# Shaping a minibinder against a Shewanella heme-binding protein

A phenylalanine sits on a helix of a heme-binding protein from an unclassified Shewanella, among polar, charged and aliphatic neighbors. This helix, a second one and nearby loops form the target site for a 93-residue minibinder. Nothing here was measured: all structures and outcomes are computational predictions.

The target, possibly one domain of the full protein: MTQLQLSDTEKMIEFAIAQAHTLNVTVNIAIVDTAGHLIAFQRMDGALVGAIDIAIKKAYTAALFQKPTHELGERSLPGQPLFGIESSNGGLITFAGGLPITFSENENVEKVCIGAIGVSGSTIENDLSIAKAALRL

The starting binder: SDDPFEGFSKDQQIAFRIILSSPNPRAKLEQSRGNVAAAVEKTKDPELKEALLENLDSINRVMEKKGLGPSDVFKKFLEENGFDPERRLRAAQ

Backbone model:
């Protein structure tokens, strides 16, 4: 499977919402394809509307760079090689809450990125926990 | 061990520490527990149901270790919904 299906994203969003319930928070959840184009979005009732775009951009960033947004963030601190990267690509988010979605057919095939998820609306620690739950990590 | 977070992931420990440091953590955990239990009753997906039951168990353990209220009803709720802690361990293989 080299491309996310809508039904996969619906299941991921259900797991994300379940984790948000456990944490007693509300969030925005975005899932994009490998090109960073939006496939699915869910705003929980009461979630911070200022984090809608942030959730989408977390997913976008994780897809384009094929890594967790906070890992890119480590390279973007002052004095690091990618300092200032946040202004590239129309805006990137370099703090936690964005994760690539990976797939392999079996243990003998290297995992490939097939899209990404972004979660925003709570603390970055909660956002990351919810994103991990969506991917069952 | 007296660690209320024994067996939790680092991310779970951070999340529960935030809840425990908030005003009235018992009320927040009780609300979270209720929301998760209601979600268990609504879900038809067995994988999601197991994840919700694991989350409910984690809340119960935090509340019990911190003395933040009774958990006996929710322990029975977990059993009635087929929660198996050893299955949780096997899924980690």
């Amino acid at each position: 499977m080299t491309q996310l299906q809508l039904s996969d994203t619906e299941k991921m969003i259900e797991f994300a919402i379940a984790q948000a319930h456990t944490l007693n928070v509300t969030v925005n959840i975005a899932i994009v394809d490998t090109a960073g184009h939006l496939i699915a979005f869910q705003r929980m009732d009461g979630a911070l509307v200022g984090a809608i775009d942030i959730a989408i951009k977390k997913a976008y960033t994780a897809a384009l760079f094929q890594k967790p947004t906070h890992e890119l963030g480590e390279r973007s601190l002052p004095g690091q090689p990618l300092f200032g990267i946040e202004s590239s690509n129309g805006g990137l988010i370099t703090f936690a809450g964005g994760l690539p979605i990976t797939f392999s057919e079996n243990e003998n095939v290297e995992k490939v990125c097939i899209g990404a998820i972004g979660v925003s609306g709570s603390t970055i620690e909660n956002d990351l926990s919810i994103a991990k739950a969506a991917l069952r990590l | 061990s007296d660690d209320p977070f024994e067996g939790f992931s680092k991310d779970q420990q951070i999340a529960f520490r935030i809840i425990l440091s908030s005003p009235n953590p018992r009320a927040k955990l009780e609300q979270s527990r209720g929301n998760v239990a209601a979600a268990v009753e609504k879900t038809k997906d067995p994988e999601l149901k197991e994840a919700l039951l694991e989350n409910l168990d984690s809340i119960n353990r935090v509340m019990e270790k911190k003395g933040l209220g009774p958990s006996d009803v929710f322990k029975k709720f977990l059993e009635e919904n087929g929660f198996d802690p050893e299955r949780r361990l096997r899924a980690a293989q």

Each round alters the template, the best design so far.

## Round 1: L48->P

Binder L48, in helix 3, rests against target E14 and F15. What does a proline do here?

Predicted binding is unchanged, and the template stays. Proline touches the same two residues, which may be why it is tolerated, though some helix 1 contacts shift.

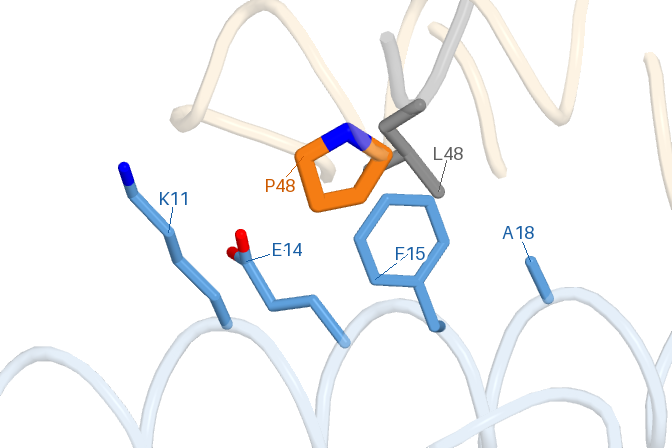
Binder L48->P near target K11, E14, F15 and A18, with the old side chain gray, the new one orange and the target's residues blue. Dashes in these pictures mark polar contacts in a single prediction; the discussion ignores those that don't recur across predictions.

## Round 2: K28->A

In helix 2, binder K28 only grazes target N24. Can alanine take its place?

Predicted affinity decreases sharply, and the substitution is dropped. No reliable binding pose emerges. So faint a contact hardly explains this, though length or positive charge may matter.

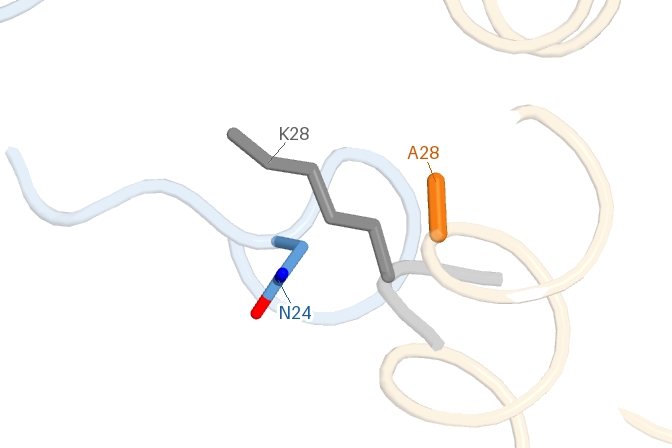
Binder K28->A beside target N24.

## Round 3: L52->T

Binder L52, in helix 3, lies against target A18. How does threonine fare?

It is predicted to destabilize the complex severely, so leucine stays. The binder has no dependable placement. A short, polar side chain probably cannot cover the small nonpolar alanine as leucine does.

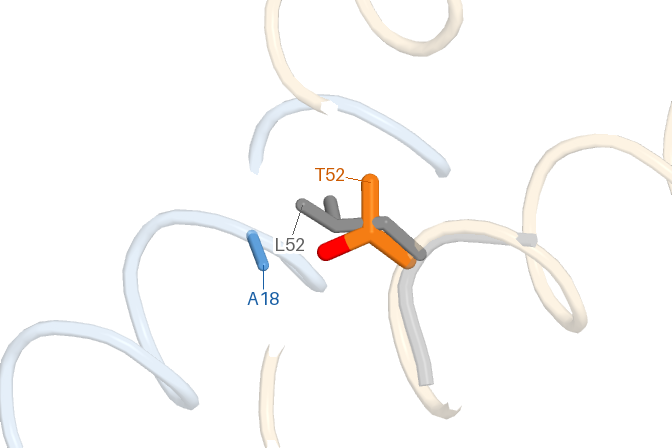
Binder L52->T, laid onto the earlier design's pose, beside target A18.

## Round 4: Q13->R + F16->Y + S32->A + E47->A

Binder Q13 has no steady target contact, while F16 and S32 touch target T22, the serine also hydrogen bonding to its backbone. Binder E47 forms salt bridges with target K11 and R136 and leans on F15. What happens when all four change?

Predicted binding is greatly reduced, and none is kept. The pose becomes uncertain. Losing two salt bridges is a plausible cause, but the blame cannot be assigned to one substitution.

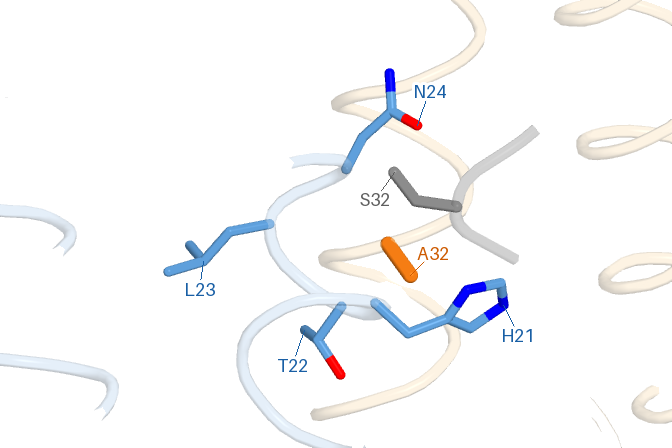
Binder S32->A near target H21, T22, L23 and N24.

## Round 5: K28->R

Binder K28 still just brushes target N24. What does arginine make of this spot?

The substitution is predicted to improve binding and enters the template. R28 hydrogen bonds to the backbone of target L23. Its long reach and multiple donors likely suit the carbonyls exposed where the target's helix ends.

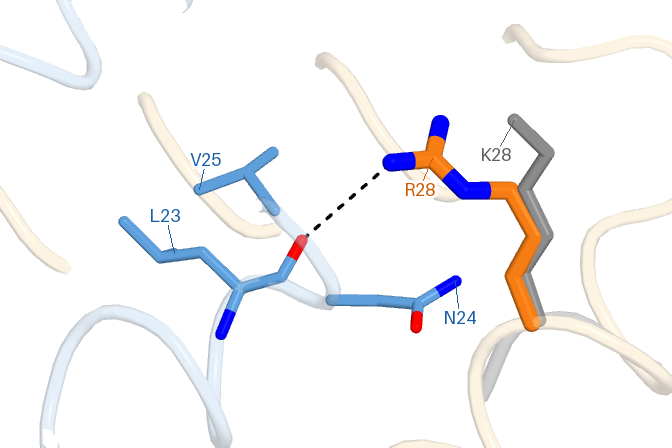
Binder K28->R near target L23, N24 and V25.

## Round 6: D11->V

Binder D11, in helix 1, forms a salt bridge with target K132. Will valine serve?

Valine is predicted to impair binding severely and is discarded. No trustworthy pose remains. It cannot pair with the lysine's charge, which suggests that the bridge helps anchor helix 1.

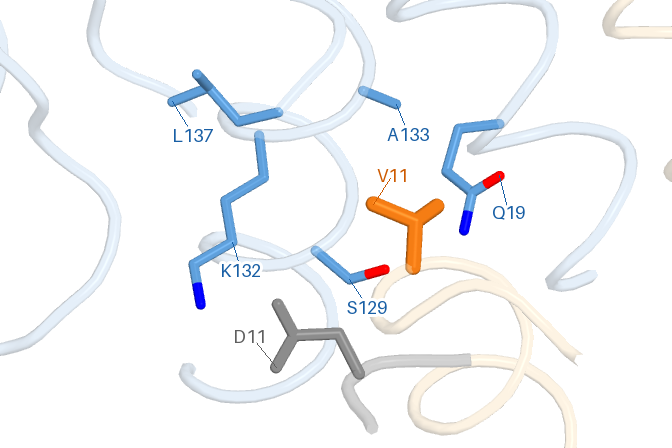
Binder D11->V, laid onto the earlier design's pose, near target Q19, S129, K132, A133 and L137.

## Round 7: I18->E

Binder I18, in helix 1, barely reaches target T123, E125 and N126. What follows from placing an acid here?

Predicted affinity increases, and E18 joins the template. It makes no steady target contact, and binder D11 and S32 lose some packing, so the contacts do not explain the gain.

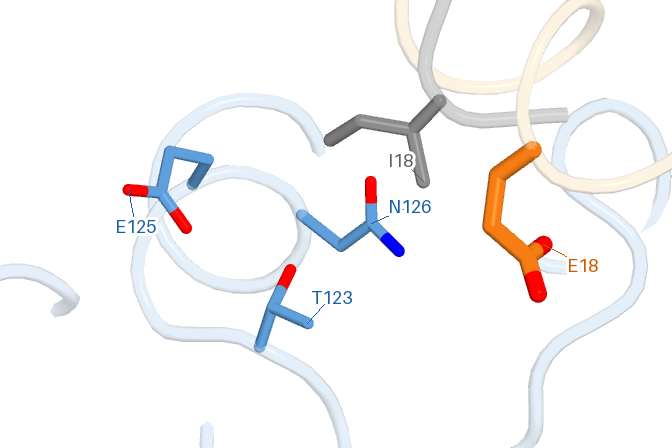
Binder I18->E near target T123, E125 and N126.

## Round 8: R28->K

In the current template, binder R28 lies against target N24 and hydrogen bonds to its backbone. Is lysine equivalent now?

Going back is predicted to diminish binding, so arginine stays. Lysine hardly touches N24. Both residues are positive, so arginine's advantage probably comes from its reach and hydrogen bonding.

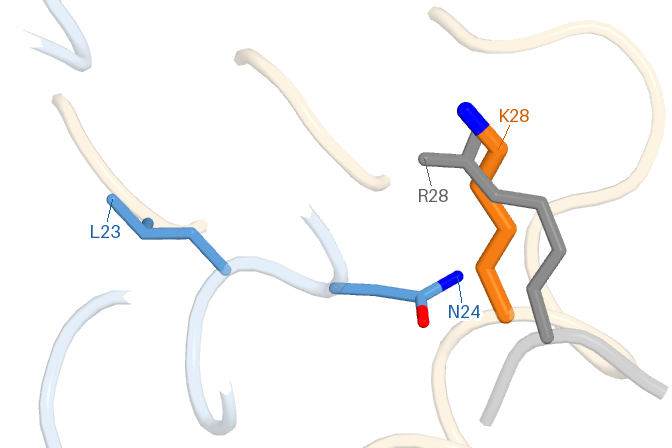
Binder R28->K near target L23 and N24.

## Round 9: S32->A

Binder S32, in helix 2, hydrogen bonds to the backbone of target H21 and T22. What does removing its hydroxyl do?

Predicted binding is about the same, and the template keeps serine. Alanine nestles against target T22 and N24, and binder Q31 gains packing on that asparagine, perhaps offsetting the lost bonds. This makes S32->A a less likely culprit in round 4.

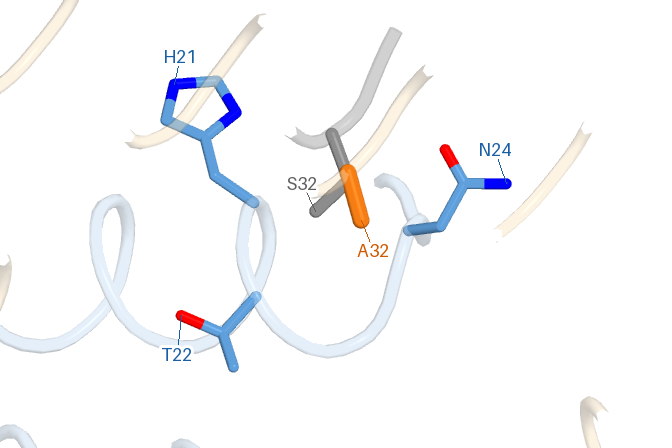
Binder S32->A near target H21, T22 and N24.

## Round 10: Q12->D + Q13->E + N24->D + N35->K

Binder Q12 skims target Q19, and binder N35 rests on target H21. The binder's Q13 and loop residue N24 have no steady partners. How do four new charges play out?

Together they are predicted to boost binding, and all are carried forward. Binder D12 hydrogen bonds to target Q19 and S129, and binder N55 gains a bond to the same glutamine. K35 stays on target H21, while binder E13 and D24 make no lasting contact. D12 looks the likeliest contributor, but this round cannot isolate it.

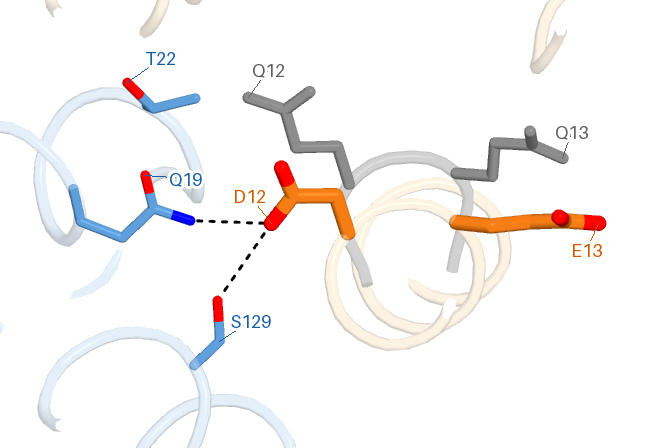
Binder Q12->D + Q13->E near target Q19, T22 and S129.

## Round 11: D11->E

Binder D11 holds its salt bridge to target K132. Does one more methylene matter?

Glutamate is predicted to stabilize the complex and becomes part of the template. It keeps the bridge and adds packing against target L128 and S129, while binder R28 and Q31 gain hydrogen bonds to target N24. The longer acid seems to fit this helix more closely.

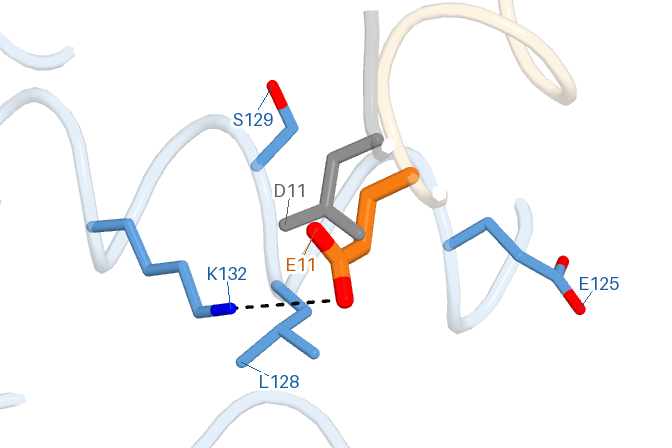
Binder D11->E near target E125, L128, S129 and K132.

## Round 12: L48->W

Binder L48 sits against target E14 and F15. How does tryptophan fit?

Predicted affinity decreases steeply, and leucine remains. Tryptophan keeps both contacts and reaches target K11, but binder D45 and E47 lose their salt bridges to that lysine. The bulky ring probably disturbs a charge network that the compact proline left intact.

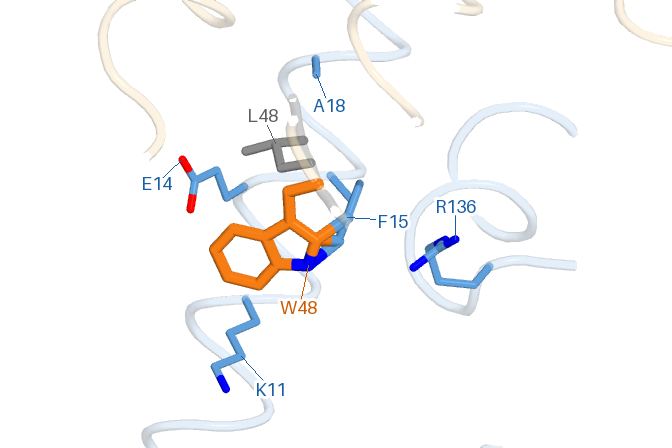
Binder L48->W near target K11, E14, F15, A18 and R136.

## Round 13: L52->V

Binder L52 covers target A18. Can another nonpolar residue do the job?

Predicted binding is drastically reduced, so valine is rejected. As with threonine, no clear pose forms, so polarity alone is an unlikely explanation. Both are shorter than leucine and branch next to the backbone, which may cost reach and helix stability.

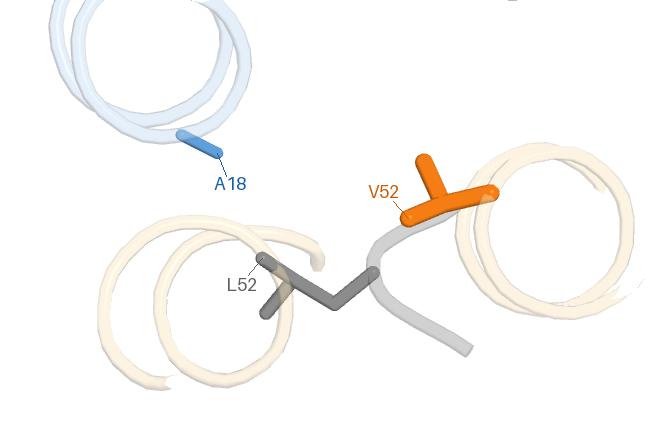
Binder L52->V, laid onto the earlier design's pose, beside target A18.

## Round 14: E11->R

Binder E11 pairs with target K132 and lies along L128 and S129. What does reversing its charge do?

Arginine is predicted to destabilize the complex greatly, and glutamate stays. R11 still touches target L128 but puts a positive charge near K132, and binder R28 and Q31 lose hydrogen bonds to target N24. Taken with valine, this points to a need for negative charge.

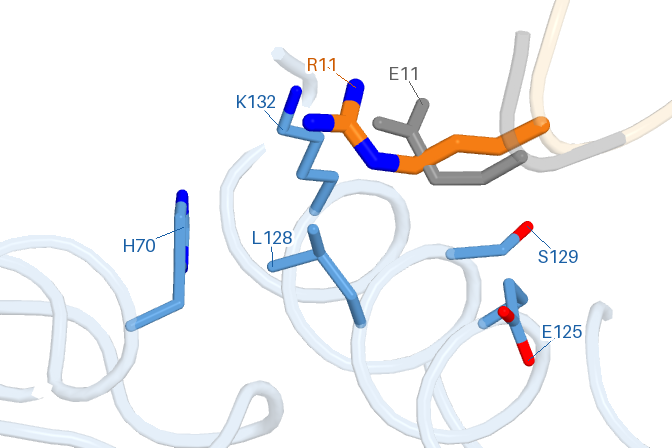
Binder E11->R near target H70, E125, L128, S129 and K132.

## Round 15: I19->L

Binder I19, in helix 1, meets target L23. Does its isomer behave differently?

Predicted affinity holds steady, and the template is unchanged. Leucine makes the same contact, although binder D12 and R28 each lose a hydrogen bond. This nonpolar patch apparently accepts either shape.

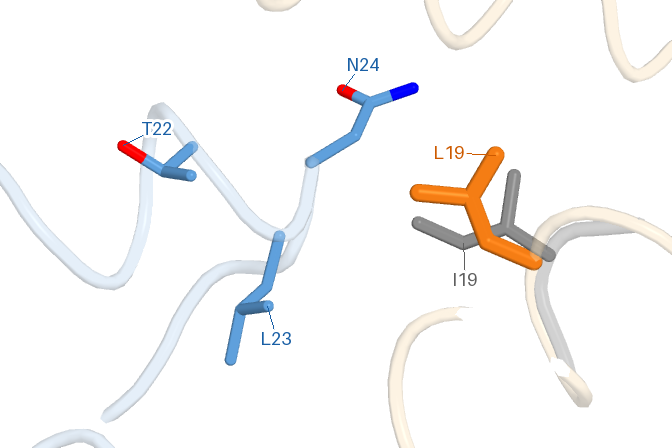
Binder I19->L near target T22, L23 and N24.

## Round 16: V36->Q

Binder V36, in helix 2, is tucked against target H21 and T22. What does glutamine bring?

It is predicted to impair binding and is not kept. Q36 hydrogen bonds to target T22 and the backbone of target A18, but valine's packing goes, and binder D12 and N55 lose their bonds to target Q19. The new polar contacts seem not to repay those losses.

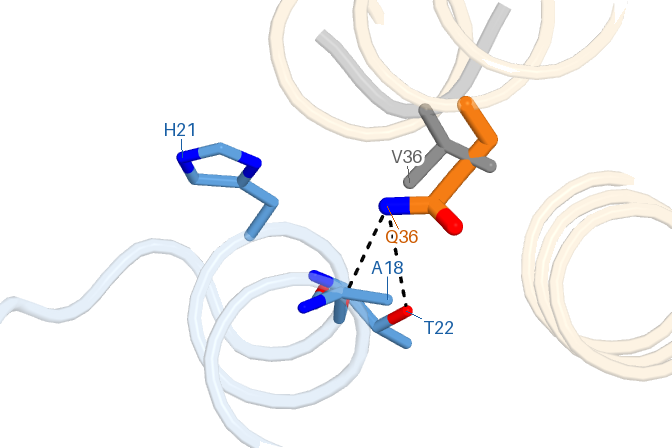
Binder V36->Q near target A18, H21 and T22.

## Round 17: D12->Q

Binder D12 hydrogen bonds to target Q19 and S129. What happens if glutamine returns?

Predicted binding is reduced, so aspartate stays. Glutamine only brushes the two residues, and binder R28 and Q31 lose bonds to target N24. This isolates a contribution from D12, probably because its short carboxylate accepts hydrogen bonds from both target helices.

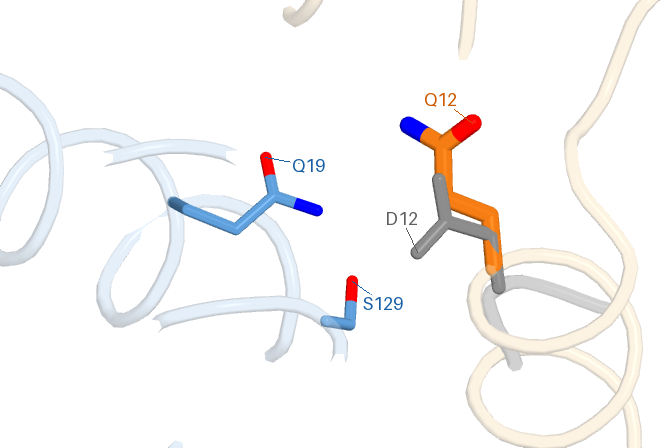
Binder D12->Q near target Q19 and S129.

## Round 18: K35->N

Binder K35, in helix 2, leans on target H21. What does restoring asparagine do?

Predicted binding is essentially unchanged, and the template keeps lysine. Asparagine touches the histidine too, suggesting that N35->K contributed little in round 10.

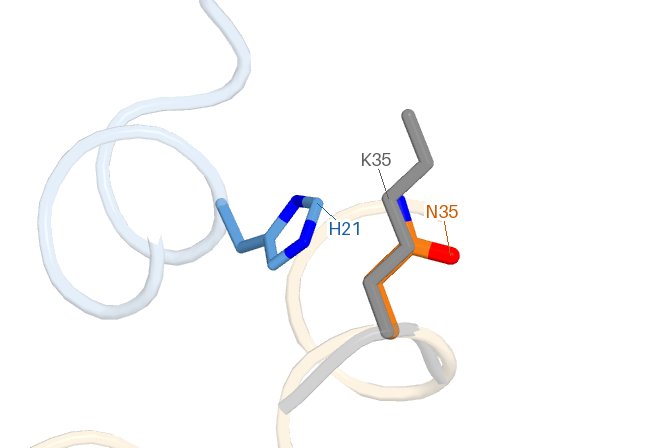
Binder K35->N beside target H21.

## The resulting design

The best design carries D11->E + Q12->D + Q13->E + I18->E + N24->D + K28->R + N35->K. Its predicted binding is greatly improved over the start, with a confidently modelled interface.

Its sequence: SDDPFEGFSKEDEIAFREILSSPDPRARLEQSRGKVAAAVEKTKDPELKEALLENLDSINRVMEKKGLGPSDVFKKFLEENGFDPERRLRAAQ

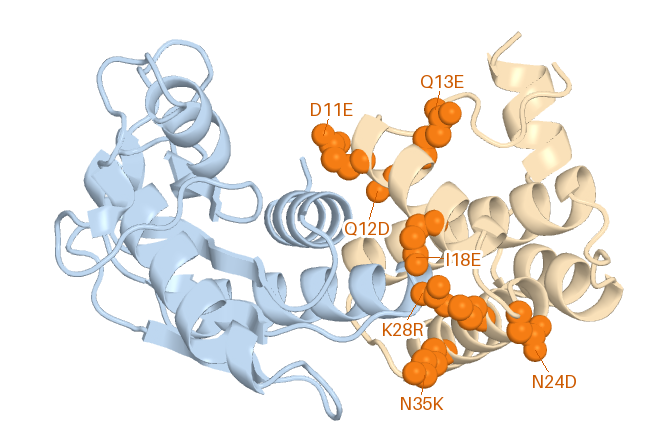
The whole final complex, with the target pale blue, the binder pale orange and side chains that differ from the start as orange spheres.

## What this target wants

On binder helix 1, the predictions favor acids: glutamate at 11 to pair with target K132, and aspartate at 12 to link target Q19 and S129. Valine and arginine at 11 are both strongly disfavored. Binder position 19 takes isoleucine or leucine against target L23, and glutamate beats isoleucine at 18 for unclear reasons.

On helix 2, they favor arginine at 28, hydrogen bonding around target N24, over lysine and especially alanine. At 36, compact valine suits target H21 and T22 better than glutamine. Position 32 accepts serine or alanine, and 35 lysine or asparagine.

On helix 3, they favor leucine at 52 over target A18, and disfavor short, branched replacements. Position 48 tolerates leucine or proline beside target F15, but not bulky tryptophan. The salt bridges from binder D45 and E47 to target K11, and from E47 to R136, look worth preserving, though neither acid was changed alone.